Mutating a minibinder against an MmcQ/YjbR family protein

The target is an MmcQ/YjbR family DNA-binding protein from Actinomycetes.

Target sequence: MSGTSWGDRPSYKVRGKAFVIYREPRPDADDEATGERMDDVVVFSTPDDETKRALIESDGPWFTTPHFDGYRAVLLRLRNLGAVTRDELAEVVTDAWLARAPERLAKEFLAEGSGG

Starting binder: RSYREAFAALPPESLEEKEVLLRSYLRFLAEVSPDPTPEERRRIFRRIVREYMRERARIAAAQ

This is the structural model for those sequences.
């Protein structure tokens, strides 16, 4: 079981707020080059507009669509997952969680990682 | 951060295994959202890593 590979499209949540969504195919997410309706899109929350811009403007596979203008989120096609290093993937997923987590929980999570 | 270091130590994955890794990260973060104790968090992590390794072994065997 999976999104496009397992036939499911889960949403992952922190305290009821989705931080990563395996998105249903939608007409606002057609591949511009081919016209194909993308069916392997995963949406990741970002903590701010600057993080979104950095990812979109990088050499990596992160993108957005006009539908997502005004949302703090970036998109990734699963077929392009190979272009994301393990370290970058962990960073983006963690930032997505932190963006949606309550402030106290986020601070506690970060303090655990820095406890030395 | 500590879970990120622990995941980073796992063996390199194939492309097909990368989505299993992504789902494992997401599942871990979703399961720690209730703010479990450090001991409970470690148990969650170990279970997820075990399940990840099992699934990637299944993928490798199917090829």
């Amino acid at each position: 079981m999976s999104g496009t590979s397992w036939g499911d499209r889960p949403s992952y949540k922190v305290r009821g707020k989705a931080f990563v969504i395996y998105r249903e195919p939608r007409p606002d997410a057609d591949d511009e080059a081919t016209g194909e309706r993308m069916d392997d899109v995963v949406v990741f929350s970002t903590p701010d507009d600057e993080t979104k811009r950095a990812l979109i403007e990088s050499d990596g596979p992160w993108f957005t669509t006009p539908h997502f203008d005004g949302y703090r989120a970036v998109l990734l096609r699963l077929r392009n997952l190979g272009a994301v290093t393990r370290d970058e993937l962990a960073e983006v997923v963690t930032d997505a969680w932190l963006a949606r987590a309550p402030e106290r929980l986020a601070k506690e999570f970060l303090a655990e990682g820095s406890g030395g | 951060r500590s879970y990120r270091e622990a995941f980073a130590a796992l063996p390199p994955e194939s492309l097909e295994e990368k989505e299993v890794l992504l789902r494992s990260y997401l599942r871990f973060l979703a399961e720690v959202s209730p703010d479990p104790t450090p001991e409970e968090r470690r148990r969650i992590f170990r279970r997820i890593v075990r399940e990840y390794m099992r699934e990637r072994a299944r993928i490798a065997a199917a090829q």

Every structure and binding outcome here comes from computation, and none from experiment.

Q: What does the binder mutation Phe7Gln do?

A: Predicted binding is much weaker. Gln7 still touches target Arg86, but the backbone hydrogen bonds from binder positions 7 and 8 and Leu10 to that arginine disappear. The phenylalanine ring probably holds this stretch of backbone in place.

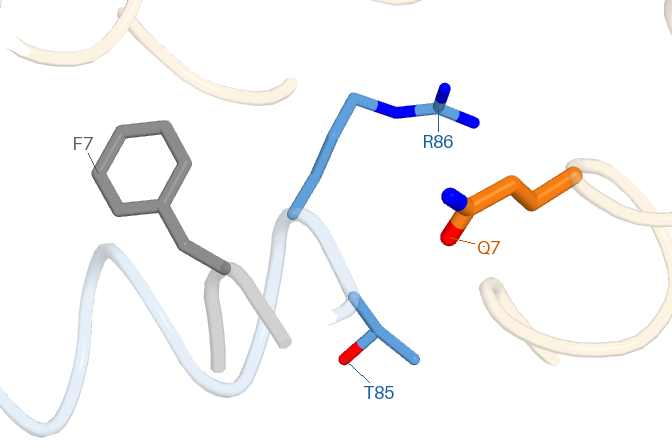
Phe7Gln near target Thr85 and Arg86, with the old binder laid onto the new pose (old side chain gray, new orange, target residues blue). The close-ups each come from a single predicted structure, whose polar contacts are dashed; the text follows the consensus of the predictions, so the two can differ.

Q: How does Pro34Ala+Arg41Phe+Tyr52Arg fare?

A: It is predicted to bind far more weakly. Binder Phe41 lies against target Phe109 and Glu112 but cannot keep arginine's salt bridge to Glu112. That loss is a plausible cause, though the other mutations, with little target contact, could affect the fold.

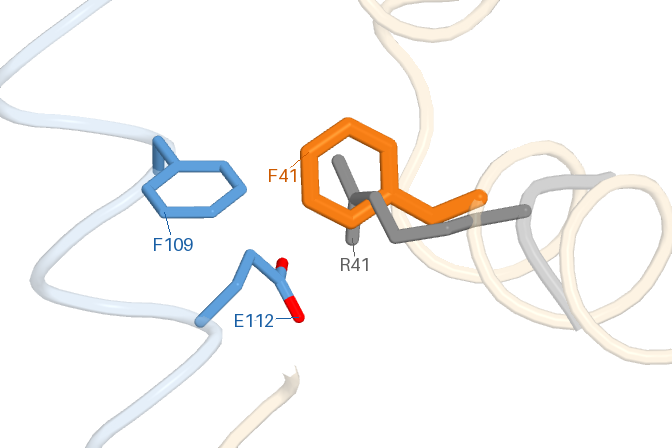
Arg41Phe beside target Phe109 and Glu112.

Q: What follows from Ala30Pro+Ser33Ile+Tyr52Trp?

A: Predicted binding weakens sharply. Binder Ser33 hydrogen-bonds to target Arg15 and Trp97, whereas Ile33 only grazes Trp97. Binder Pro30 gains packing against target Phe19 and Trp97, and binder Trp52 reaches target Arg86, but proline may distort the second helix.

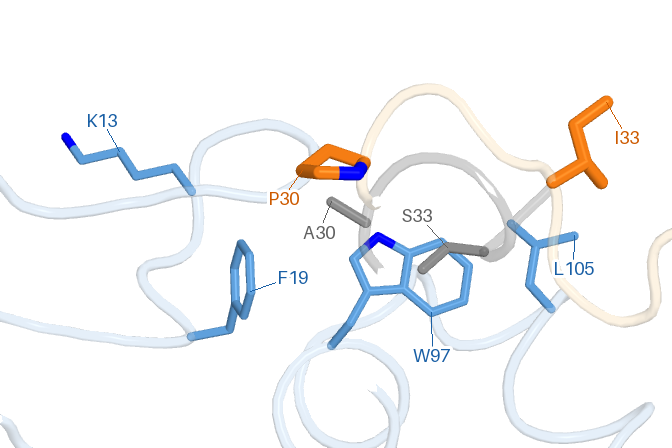
Ser33Ile and Ala30Pro near target Phe19 and Trp97, with the old binder laid onto the new pose.

Q: What about Leu10Lys+Glu13Gln+Leu21Ile?

A: Predicted binding is weaker. Target Arg86 loses its backbone hydrogen bond with binder position 10 and its salt bridge with position 13, while binder Ile21 still rests against it. Lysine may also be unwelcome so near another positive charge.

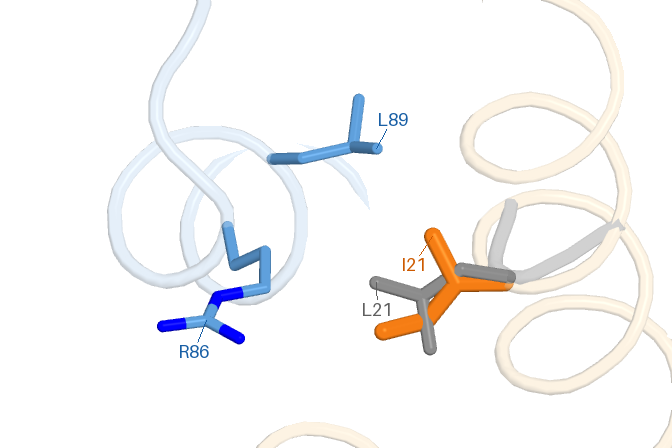
Leu21Ile beside target Arg86 and Leu89.

Q: How does Phe7Gln+Glu19Asn+Leu22Glu compare with the baseline?

A: Predicted binding is far weaker, with no reliable pose to inspect. In the baseline, binder Glu19 hydrogen-bonds to target Tyr22, and binder Leu22 nestles against target Phe44 and Leu89. Burying a charge there is probably costly, but Phe7Gln is already damaging alone.

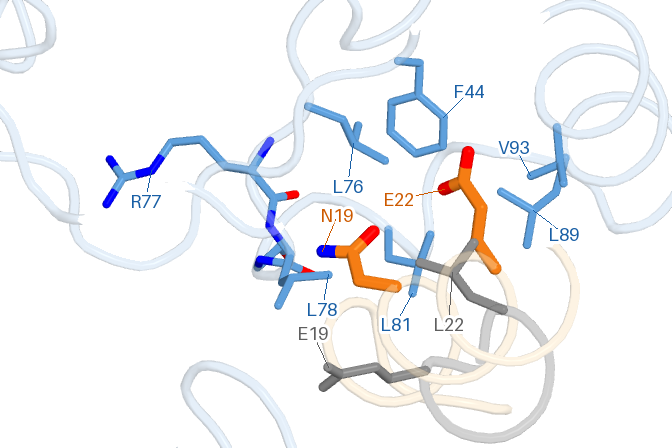
Leu22Glu and Glu19Asn near target Phe44, Leu78 and Leu89, with the variant laid onto the earlier design's pose.

Q: What happens with Pro12Asp+Leu22Ile+Tyr52Trp?

A: The result is weaker predicted binding, although binder Asp12 gains a salt bridge to target Arg86. Binder Ile22 keeps target Leu89 but trades Phe44 for Val93, and binder Trp52 stays clear. Isoleucine's branching may suit the helix less well.

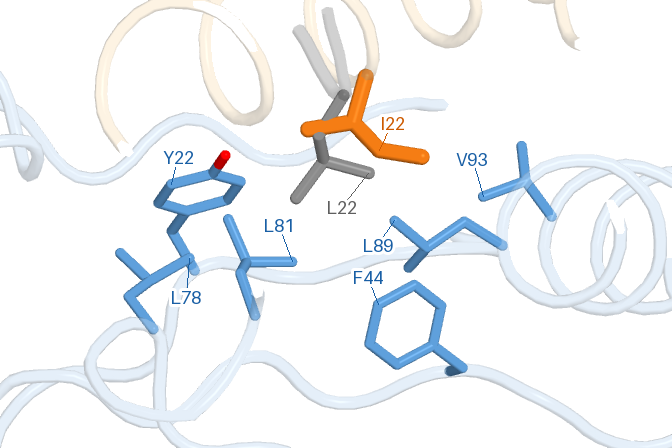
Leu22Ile among target Phe44, Leu89 and Val93.

Q: Where does Phe7Tyr+Arg23Leu+Leu29Ala lead?

A: To much weaker predicted binding and an uncertain pose. Leucine cannot reproduce binder Arg23's salt bridge to target Asp8 or its hydrogen bond to Tyr22. Alanine likely underfills binder Leu29's site among target Phe19, Val93, Trp97 and Phe109. Any of these mutations could contribute.

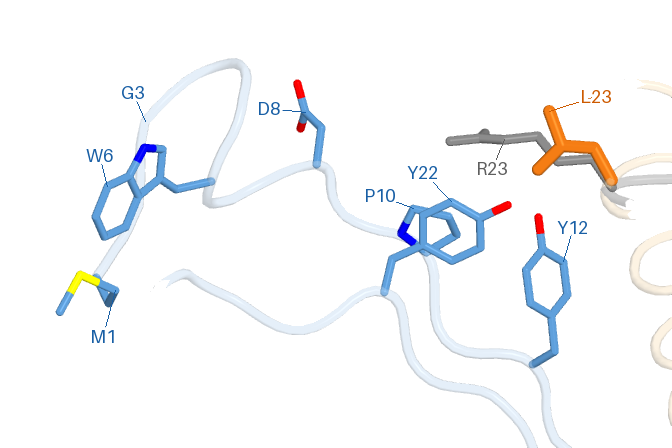
Arg23Leu near target Trp6, Asp8 and Tyr22.

Q: What is the effect of Pro12Ser+Val20Ala+Tyr25Lys?

A: Predicted binding falls steeply, and the binder cannot be placed with confidence. In the baseline, binder Val20 touches target Trp6, and binder Tyr25 covers target Ala90 and Val93. Lysine's charge may suit that nonpolar patch poorly.

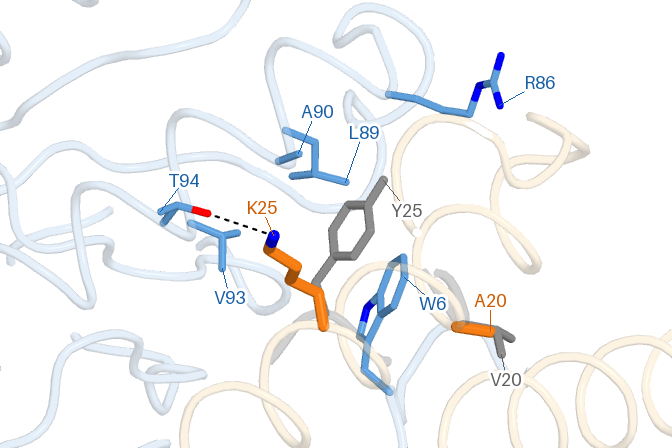
Tyr25Lys and Val20Ala near target Trp6, Ala90 and Val93.

Q: What does Tyr3His+Glu13Ser+Glu55Tyr change?

A: Predicted binding stays about the same. Binder His3 only brushes target Phe109, binder Ser13 gives up the salt bridge to target Arg86, and binder Tyr55 loses a faint touch on target Trp6. These contacts seem dispensable, and the baseline stays.

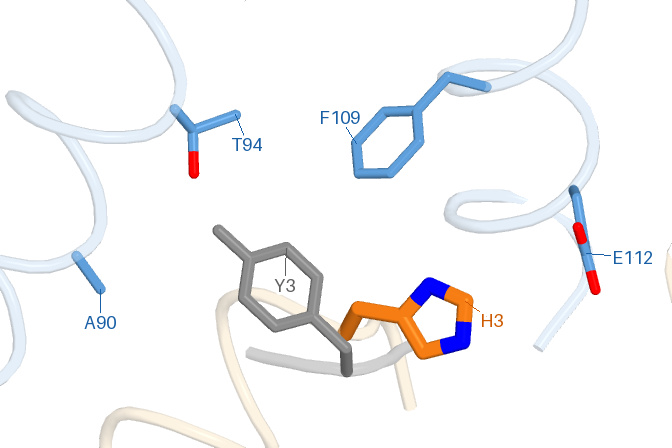
Tyr3His near target Phe109 and Glu112.

Q: And Val20Ile?

A: Predicted binding hardly moves, so valine stays. Binder position 20 loses its contact with target Trp6, which apparently contributes little.

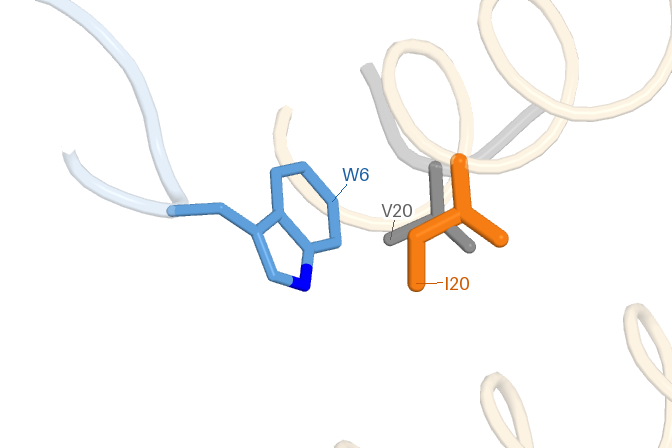
Val20Ile beside target Trp6.

Q: What comes of Lys18Gln+Val20Ala+Pro34Gly?

A: Predicted binding is stronger, and this becomes the baseline. Binder Gln18 stays against target Leu81 and shifts its hydrogen bond from the backbone of Val84 to that of Gly82. Binder Ala20 leaves target Trp6, while binder Gly34 still skims target Arg15. Elsewhere, binder Val32 meets target Trp97 and binder Arg42 pairs with target Glu112. Removing a positive charge near target Arg86 may help, but no single mutation can be credited.

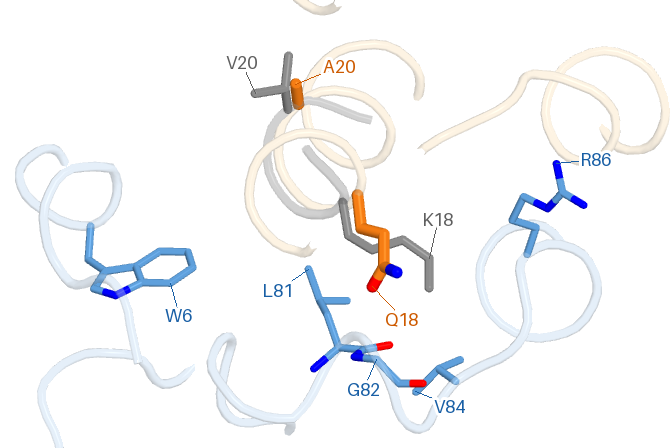
Lys18Gln and Val20Ala near target Trp6, Leu81, Gly82 and Val84.

Q: What does Tyr25Met do?

A: It leaves predicted binding essentially level and is not kept. Binder Tyr25 touches target Ala90 and Val93 and, in this baseline, hydrogen-bonds to Thr94. Methionine settles against target Leu89 and Ala90, so nonpolar packing seems sufficient.

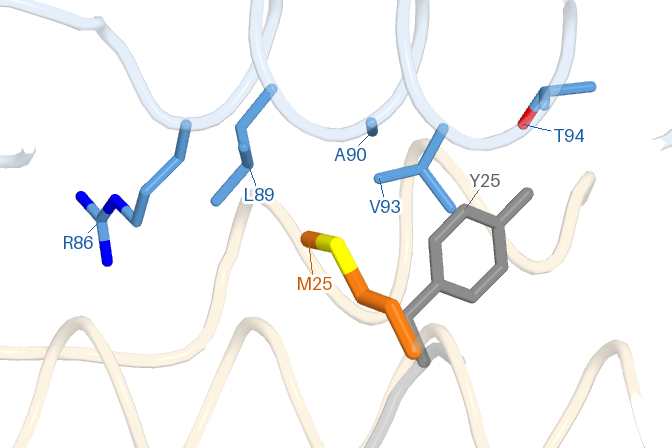
Tyr25Met near target Leu89, Ala90, Val93 and Thr94.

Q: How does Leu10Phe+Ser33Glu+Arg41Tyr turn out?

A: Much weaker binding is predicted. Binder Phe10 loses the backbone hydrogen bond to target Arg86, and binder Tyr41 loses the salt bridge to target Glu112. Binder Glu33 engages target Arg15 but no longer bonds to Trp97. The penalty may be shared.

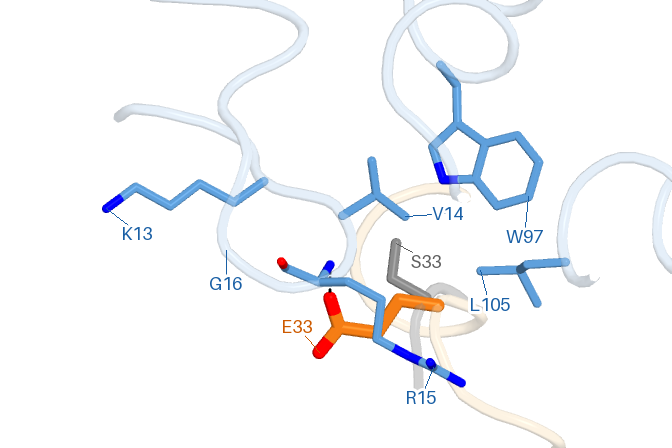
Ser33Glu beside target Val14, Arg15 and Trp97.

Q: What about Val32Ile?

A: Predicted binding is about equal, and the baseline stands. Either binder side chain leans on target Trp97 and Phe109, so the extra carbon seems to add little.

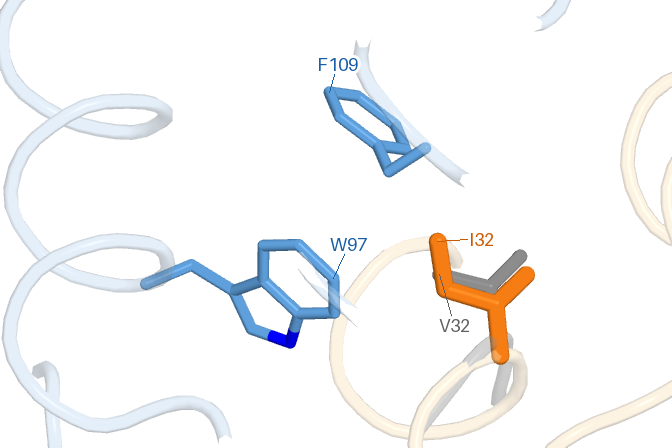
Val32Ile beside target Trp97 and Phe109.

Q: What results from Ser2Gly+Leu29His+Arg41Val?

A: Predicted binding is far weaker. Binder His29 gains a hydrogen bond to target Thr94 but loses Phe109, and brings a polar ring into a hydrophobic site. Binder Val41 no longer reaches target Glu112, while position 2 remains out of contact. Either loss could matter.

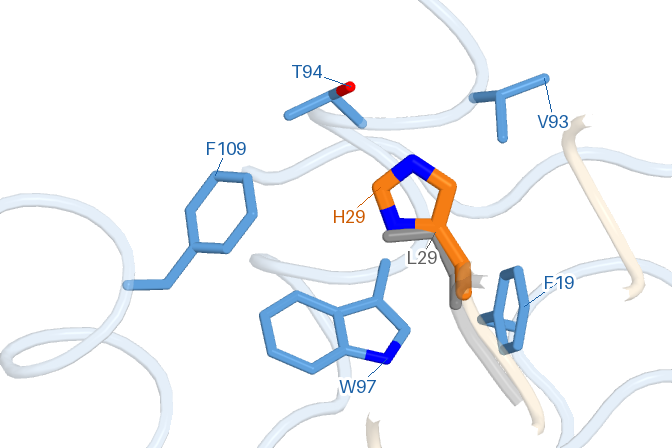
Leu29His among target Phe19, Thr94, Trp97 and Phe109.

Q: What does Glu13Asp do?

A: Predicted binding strengthens, and the mutation joins the baseline. Neither glutamate nor aspartate holds a target contact here, although binder Glu16 newly touches target Ser5. The contacts do not clearly explain the gain; aspartate may favor a useful loop shape.

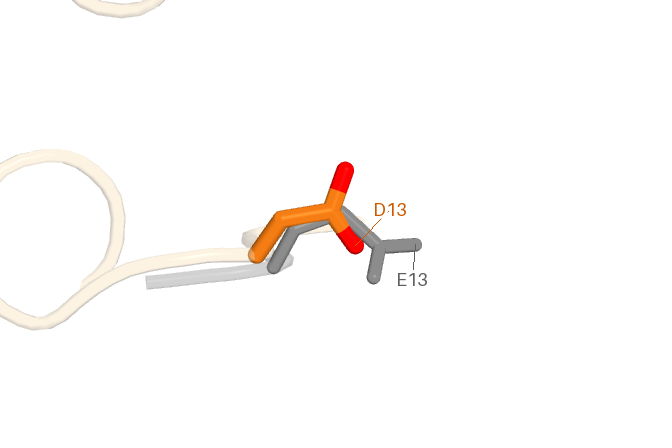
Glu13Asp, with no target residue near enough to draw.

Q: How does Glu16Lys+Leu26Met+Leu29Phe fare?

A: It gives weaker predicted binding. Binder Lys16 still touches target Ser5, binder Met26 exchanges target Phe19 for Tyr22, and binder Phe29 adds target Thr94 to leucine's contacts. The leucines may simply fit better, or the charge reversal may cost something.

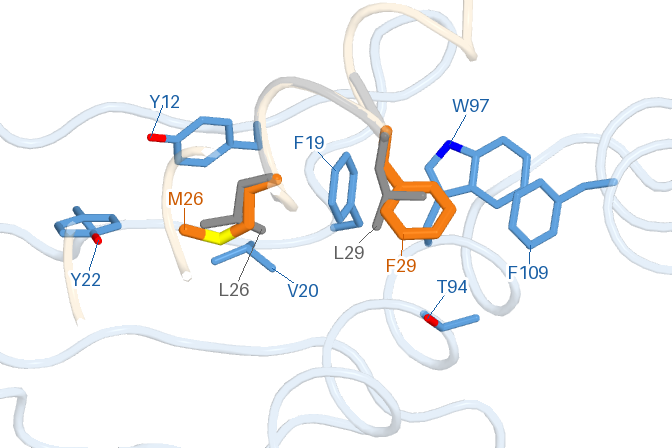
Leu29Phe and Leu26Met near target Phe19, Tyr22, Thr94 and Trp97.

Q: What happens with Pro12Ala+Tyr25Met+Asp35Trp?

A: Predicted binding is stronger, and all three are kept. Binder Asp35 pairs with target Arg104 but sits near the like-charged Glu108. Tryptophan gives up that salt bridge, spreads across target Leu105, Glu108 and Phe109, and hydrogen-bonds to Glu108. Binder Ala12 eases away from target Arg86, and binder Met25 again meets target Leu89 and Ala90. Since Tyr25Met alone was neutral earlier, Trp35 is a plausible but unproven source of the gain.

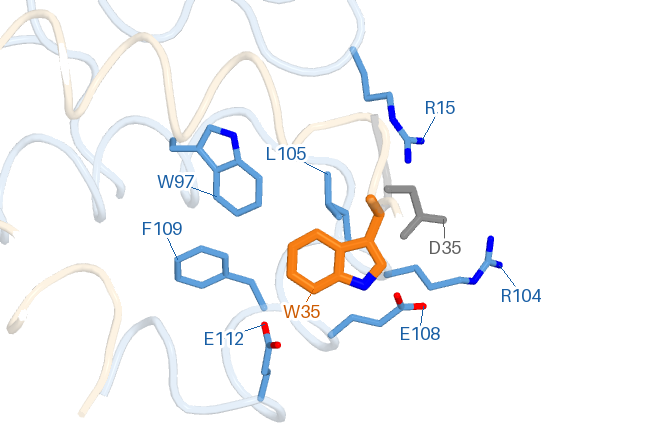
Asp35Trp near target Arg104, Leu105, Glu108 and Phe109.

The best design overall carries Pro12Ala+Glu13Asp+Lys18Gln+Val20Ala+Tyr25Met+Pro34Gly+Asp35Trp. Its predicted binding is much stronger than the starting binder's, and its interface is modelled with confidence.

Final binder: RSYREAFAALPADSLEEQEALLRSMLRFLAEVSGWPTPEERRRIFRRIVREYMRERARIAAAQ

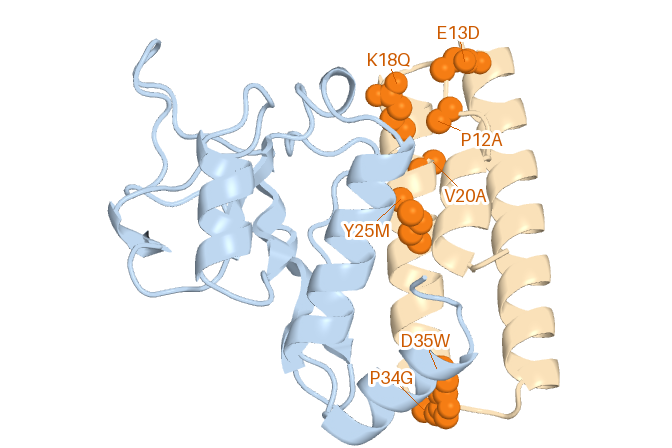
The final complex, with the target pale blue, the binder pale orange and side chains that differ from the start as orange spheres.

For this target, the predictions favor a binder helix with leucines at 22, 26 and 29 and methionine or tyrosine at 25, covering target Phe19, Phe44, Leu89, Val93 and Trp97. Around that core, they favor binder Glu19 and Arg23 toward target Tyr22 and Asp8, a small polar Ser33 by target Arg15 and Trp97, and Arg41 opposite target Glu112. Binder Phe7 and Leu10 appear to support backbone contact with target Arg86. Aspartate is favored at binder position 13, and the best design also has neutral Gln18 and aromatic Trp35 at the interface's edges.

The predictions discourage glutamine at binder position 7, charged or polar side chains in the hydrophobic core, proline within the second helix, and removal of Arg23 or Arg41. Apart from position 7, these warnings come from combined mutations and remain inferences.